# Side-chain swaps in a minibinder against a Streptomyces RICIN domain-containing protein

The starting design is a helical minibinder of 80 residues, modelled against a tryptophan-rich surface of a RICIN domain-containing protein from Streptomyces.

Target sequence: MRPNRVKSIGSLTAALGLLLTLMSASPAAAQAPGTRIKNNHSTWCLEIGGWSTSSGTAANQWGCTGGDNQVWVIEQTSELGLARIVNANSGLCLEIADWRKDNGAPVRQWNCTGGLNQRWIVPTSDSINYAPHEIRNANSGLCMEIGGWSTEWGTAASQWQCHGGANQQWNYFHFV

Starting design: SEEQEKQEDFVEAMREYKALDKAGASPKELKAFIKTLTPEEQALVKAFFKLQGQDLVTWDQLFNPLTAGAIFQKLKRAAQ

The predicted pose of the binder on its target:
Amino acid sequence: MRPNRVKSIGSLTAALGLLLTLMSASPAAAQAPGTRIKNNHSTWCLEIGGWSTSSGTAANQWGCTGGDNQVWVIEQTSELGLARIVNANSGLCLEIADWRKDNGAPVRQWNCTGGLNQRWIVPTSDSINYAPHEIRNANSGLCMEIGGWSTEWGTAASQWQCHGGANQQWNYFHFV
Amino acid sequence: SEEQEKQEDFVEAMREYKALDKAGASPKELKAFIKTLTPEEQALVKAFFKLQGQDLVTWDQLFNPLTAGAIFQKLKRAAQ
Repeated sequence: MRPNRVKSIGSLTAALGLLLTLMSASPAAAQAPGTRIKNNHSTWCLEIGGWSTSSGTAANQWGCTGGDNQVWVIEQTSELGLARIVNANSGLCLEIADWRKDNGAPVRQWNCTGGLNQRWIVPTSDSINYAPHEIRNANSGLCMEIGGWSTEWGTAASQWQCHGGANQQWNYFHFV
Repeated sequence: SEEQEKQEDFVEAMREYKALDKAGASPKELKAFIKTLTPEEQALVKAFFKLQGQDLVTWDQLFNPLTAGAIFQKLKRAAQ
């Protein structure tokens, strides 16, 4: 006998189907396309969980779902080699919390302020899409990582002293 | 058959996962849901997201009766 623990009210199909209309966000699709940011060690996707649009929500790794909360727009700033990284779902900017410069400071989304803690040193060439690379915070100089070499879903991203390990290397993976 | 039943149970579990996710379930809530599944189903969930992250499977394929069987067999192979 199969347990019925997943037989909640069957309205699942209606909710799912209607949410896929689309957005048509086609006009927005004329902008720079978003990318997934995958951790080179765990292979999981950087996300903002729960589809949160709240400032302060931590970024974590999770199985790659295809959702816009796992899509990031990487936008070159006016300073060469510095980019802001914007969550496609929330429109908020990826940052190191509270301008911290210490190991373990959390990576989160926040209102886009233009501050250095929301600017990231990333490769500026078309090659950014083809090789793993560091994502380094411009304020602290530290590397974004999934700590402890974790492969668990839900592990929060943080910054740490750069050491070249695969848990501090990221691959971009464009959906389009 | 028993295999068909396992496929249908897994597809139903994934429908529920997607609905919870779209309703804004937190990572903790989604992990709790996954823990209610059988160990075999949990492995298939991880396989699905690994292949989905590589654009080798899609939600539409899993939920389409014409392709769901092929996707299920691909996931079983990937989960070994």

All structures, and the effect of every swap, come from computational prediction rather than measurement.

From binder helix 1, Tyr17 and Asp21 hydrogen-bond to target Trp62 and Trp51, respectively. Helices 2 and 3 gather around target Trp153, and helix 3 also lies along the target loop from Gly63 to Thr65. Binder Asp9 and Glu41 form salt bridges with target Arg2 and Arg5. Each round makes one swap in the template, the best design so far, and is compared with it.

## Round 1: phenylalanine in place of Lys31

With phenylalanine in place of Lys31, in binder helix 2, the predicted effect is negative. The lysine rests against target Trp62 and Trp153 and donates a hydrogen bond to the Trp153 backbone, which a phenyl ring cannot do. That loss may be the cause, although the variant cannot be placed reliably. Lys31 stays.

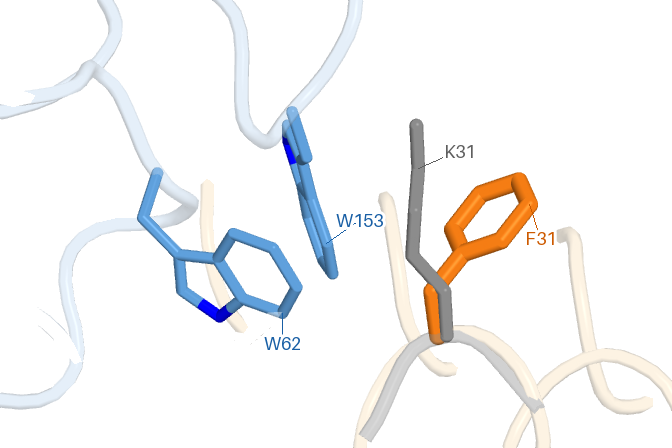
Phenylalanine (orange) in place of Lys31 (gray), overlaid on the earlier pose, with target Trp62 and Trp153 in blue. In every panel, a dashed line is a polar contact in that particular model; the discussion ignores those that don't recur across predictions.

## Round 2: glutamine in place of Glu5

Glutamine in place of Glu5, in helix 1, is predicted to be neutral. The pose shifts, but neither side chain touches the target consistently, and the template is unchanged.

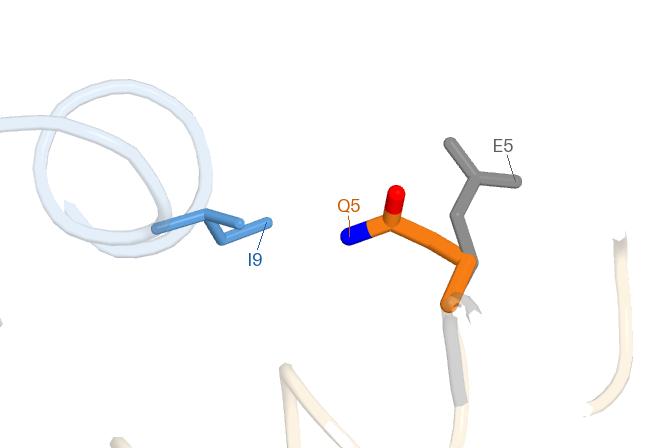
Glutamine in place of Glu5, with target Ile9 and the old binder overlaid on the new pose.

## Round 3: methionine in place of Val45

Methionine in place of Val45, in helix 3, has a positive predicted effect and enters the template. Both residues lie against target Trp153, but the longer, flexible methionine may mould better to the indole ring. The gain comes even though binder Asp21 loses its packing against target Trp51.

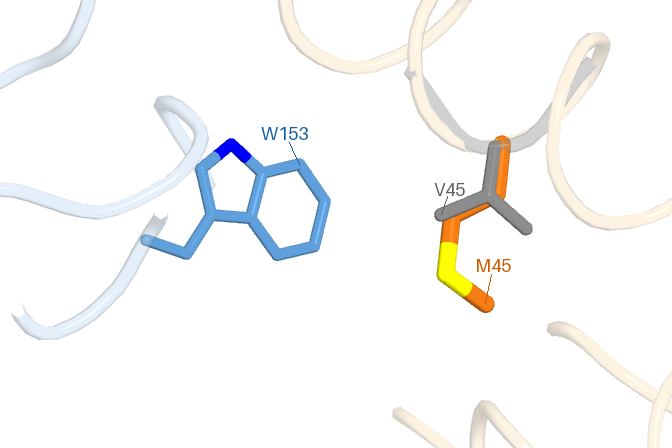
Methionine in place of Val45 beside target Trp153, with the old binder overlaid on the new pose.

## Round 4: alanine in place of Phe49

For alanine in place of Phe49, one turn along helix 3, the predicted effect is positive, and the swap is kept. Phenylalanine touches target Gly63, Cys64, Thr65 and Trp153, whereas alanine reaches only Gly63 and Trp153. The ring may crowd this loop, so that a methyl group lets the helix sit more comfortably despite touching less.

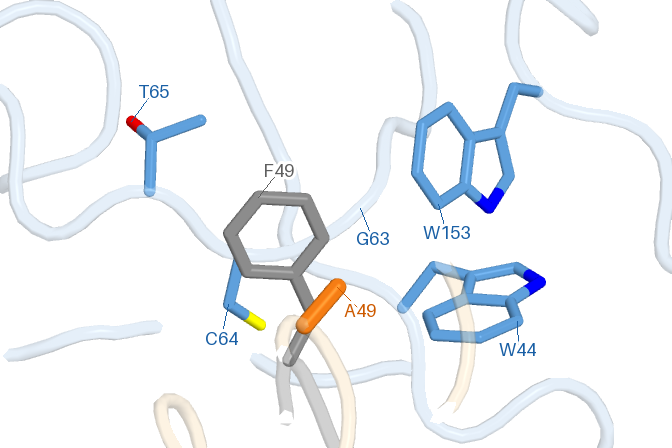
Alanine in place of Phe49, with target Gly63, Cys64, Thr65 and Trp153.

## Round 5: histidine in place of Asp21

The predicted effect of histidine in place of Asp21, in helix 1, is strongly negative. Aspartate hydrogen-bonds to target Trp51 through both its backbone and its side chain. A bulkier, mostly uncharged imidazole probably cannot reproduce that arrangement, though the variant yields no dependable structure to check. The template keeps Asp21.

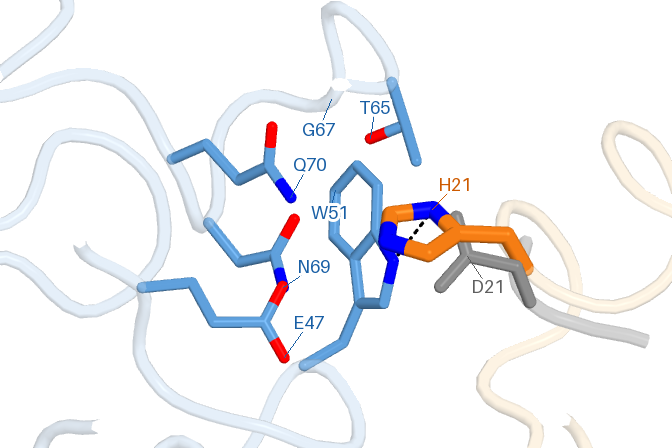
Histidine in place of Asp21, with target residues including Glu47, Trp51 and Thr65.

## Round 6: glutamine in place of Ala23

Glutamine in place of Ala23 leaves the prediction essentially unchanged and is not adopted. This helix 1 position makes no lasting contact with the target, even with the longer side chain.

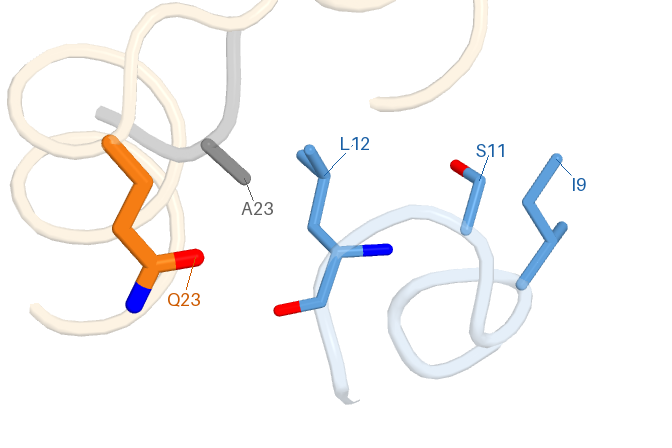
Glutamine in place of Ala23, with target Ile9, Ser11 and Leu12.

## Round 7: glutamine in place of Asp55

In the loop after helix 3, glutamine in place of Asp55 has a negative predicted effect. In the current template, the aspartate forms a salt bridge with target Arg36. Glutamine instead leans on target Phe173 and Phe175 and hydrogen-bonds to the His174 backbone. These contacts apparently fail to make up for the charge pair, so Asp55 remains.

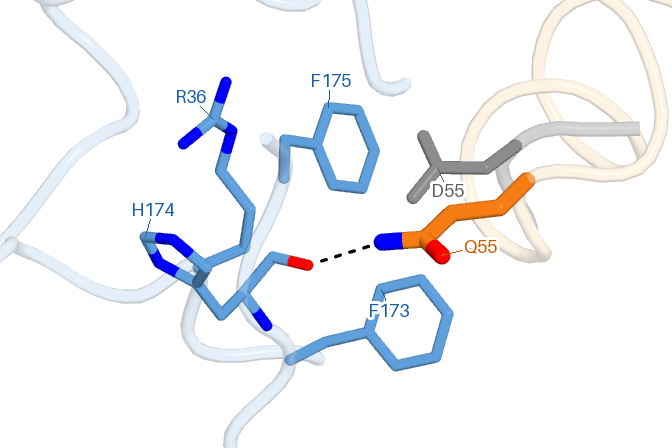
Glutamine in place of Asp55, with target Arg36, Phe173, His174 and Phe175.

## Round 8: tyrosine in place of Lys31

Tyrosine in place of Lys31 comes out negative in the prediction and is set aside. Lysine lies against target Trp62 and bonds to the Trp153 backbone, while tyrosine only grazes Trp62. Its hydroxyl can donate a hydrogen bond, but the rigid ring presumably cannot deliver it to the same spot.

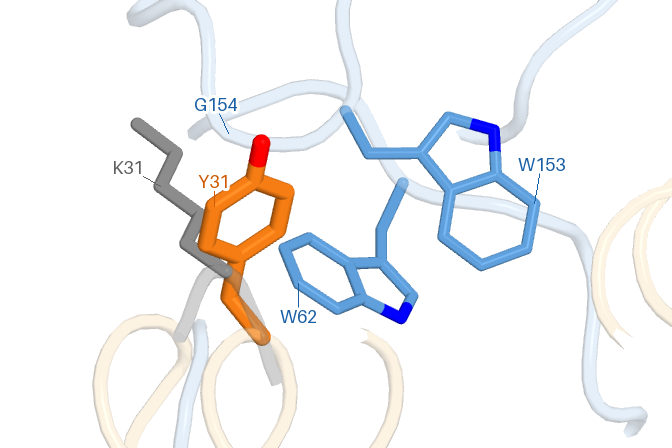
Tyrosine in place of Lys31, with target Trp62, Trp153 and Gly154.

## Round 9: isoleucine in place of Val57

No appreciable effect is predicted for isoleucine in place of Val57. Neither residue engages the target steadily from this binder loop. Binder Gln52 gains a hydrogen bond to the backbone of target Cys64 without evident benefit, and Val57 stays.

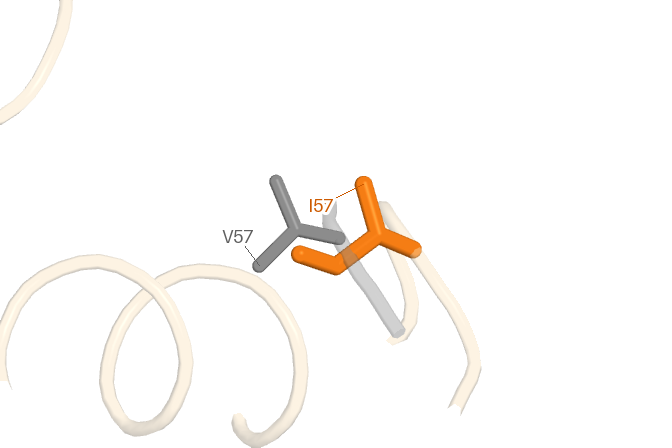
Isoleucine in place of Val57, with no target residue near enough to draw.

## Round 10: valine in place of Lys31

With valine in place of Lys31, the predicted effect is negative, and the template retains lysine. Valine preserves the packing against target Trp62 but loses the hydrogen bond to the Trp153 backbone. Together with the aromatic swaps, this suggests that the position depends on lysine's long reach and terminal amine.

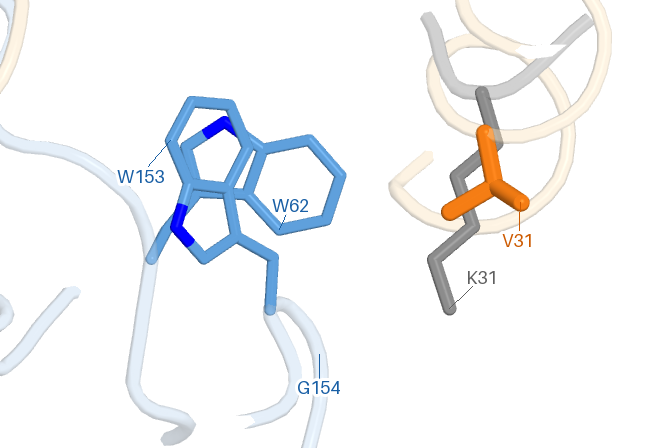
Valine in place of Lys31, with target Trp62, Trp153 and Gly154.

## Round 11: glutamate in place of Gln54

Glutamate in place of Gln54, at the end of helix 3, gives a positive predicted effect and is carried forward. Glutamine brushes target Lys38 and Phe173, and glutamate brushes only Lys38. Attraction between opposite charges, which needs no tight contact, may explain the gain. Binder Gln52 also bonds to the target Cys64 backbone, but that bond brought no benefit in round 9.

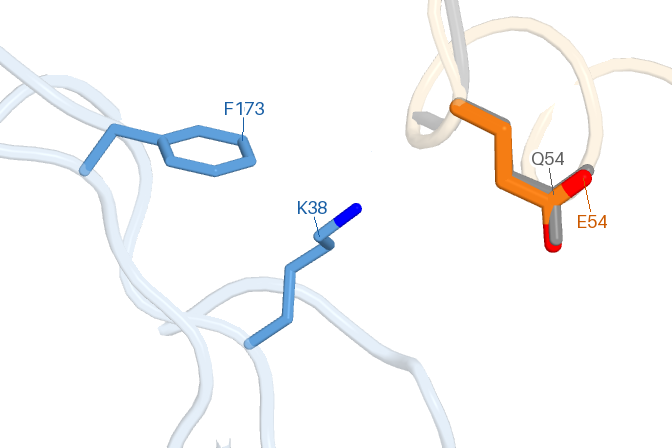
Glutamate in place of Gln54, with target Lys38 and Phe173.

## Round 12: tyrosine in place of Lys50

The predicted effect of tyrosine in place of Lys50, in helix 3, is positive, and the variant becomes the template. Lysine hardly reaches target Thr43 and Trp44, whereas the broad tyrosine ring settles against both. Binder Asp9, Glu16 and Leu20 also gain packing against target Arg2, Val6 and Ile9, respectively, so part of the benefit may arise away from the swap.

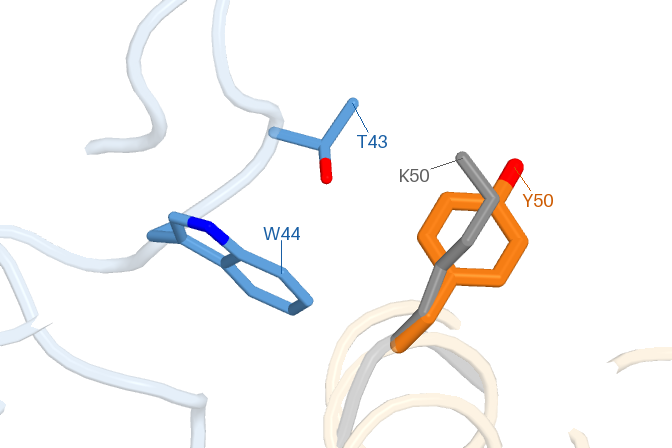
Tyrosine in place of Lys50 beside target Thr43 and Trp44, with the old binder overlaid on the new pose.

## Round 13: asparagine in place of Pro27

Asparagine in place of Pro27, in helix 2, has a neutral predicted effect. Proline sits against target Gly49 and Trp62; asparagine keeps the Trp62 contact and hydrogen-bonds to target Asn60. The helix 1 packing gained in round 12 disappears, perhaps offsetting the new bond. Pro27 is retained.

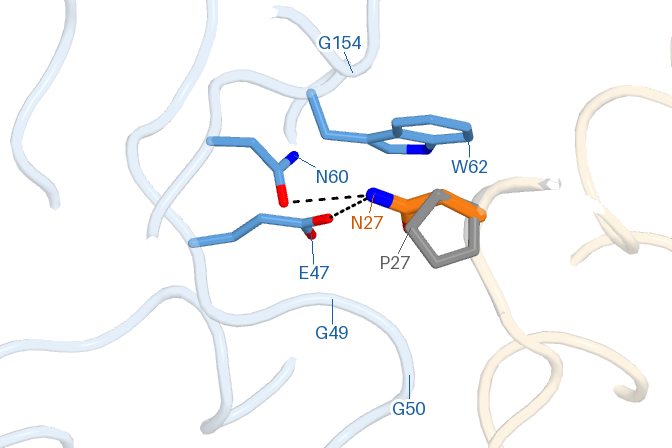
Asparagine in place of Pro27, with target residues including Gly49, Asn60 and Trp62.

## Round 14: phenylalanine in place of Ala49

Phenylalanine in place of Ala49 restores the starting residue, and its predicted effect is strongly negative. The ring adds target Cys64 and Thr65 to alanine's contacts with Gly63 and Trp153. However, binder Asp9, Leu20 and Gln52 lose their packing against target Arg2, Ile9 and Thr65. As in round 4, bulk here seems to hinder the wider fit, and Ala49 stays.

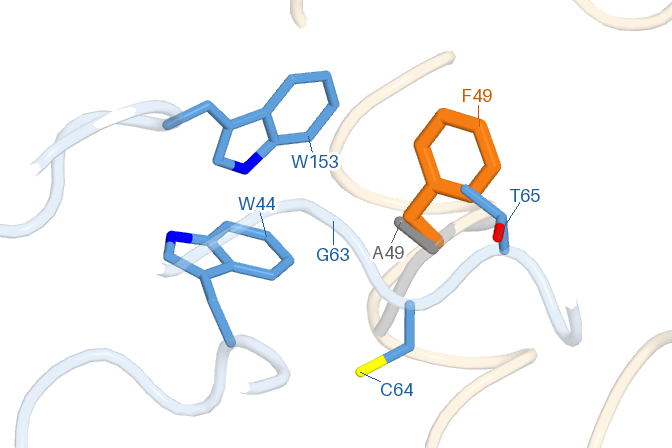
Phenylalanine in place of Ala49, with target Gly63, Cys64, Thr65 and Trp153.

## Round 15: tyrosine in place of Gln52

Tyrosine in place of Gln52, in helix 3, makes little difference to the prediction and is not kept. Glutamine touches target Thr65, and its backbone hydrogen-bonds to target Arg36. Tyrosine lacks that bond but spreads across Arg36, Cys64, Thr65 and Gly66. Elsewhere, binder Glu16 and Tyr17 gain packing against target Arg5 and Thr65, while binder Thr36 loses its packing against Arg5. The gains and losses may cancel.

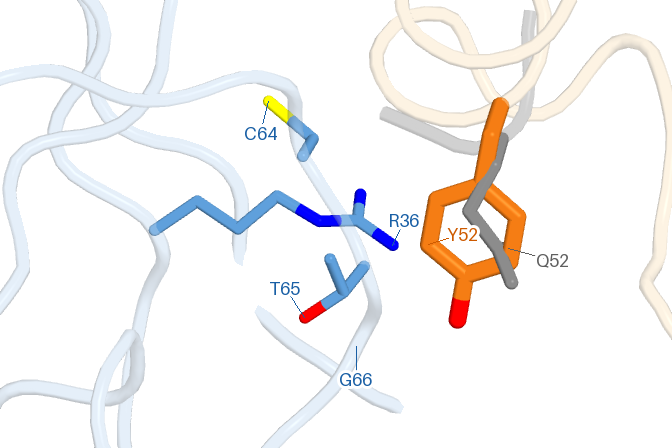
Tyrosine in place of Gln52, with target Arg36, Cys64, Thr65 and Gly66.

## The combined swaps: Met45, Ala49, Tyr50 and Glu54

The best design is the template from round 12. Its modelled interface is confident, and the combined predicted effect relative to the start is strongly positive.

Final design: SEEQEKQEDFVEAMREYKALDKAGASPKELKAFIKTLTPEEQALMKAFAYLQGEDLVTWDQLFNPLTAGAIFQKLKRAAQ

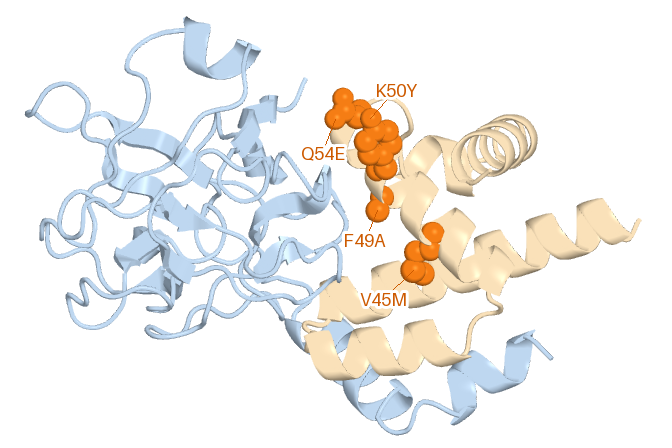
The final complex, with the target pale blue, the binder pale orange and the changed side chains as orange spheres.

The predictions favor a helix 3 shaped to the target's surface: flexible, nonpolar Met45 against target Trp153, small Ala49 beside target Gly63, and aromatic Tyr50 against target Thr43 and Trp44. They also favor acidic residues at binder positions 54 and 55, which form salt bridges with target Lys38 and Arg36 in the final model. Binder Asp21 and Lys31 appear worth preserving for their hydrogen bonds to target Trp51 and the Trp153 backbone.

The swaps tried at binder positions 5, 23, 27, 52 and 57 are tolerated without predicted gain. The predictions argue against aromatic residues or valine at 31, against removing the charge at 55, and most strongly against histidine at 21 and phenylalanine at 49.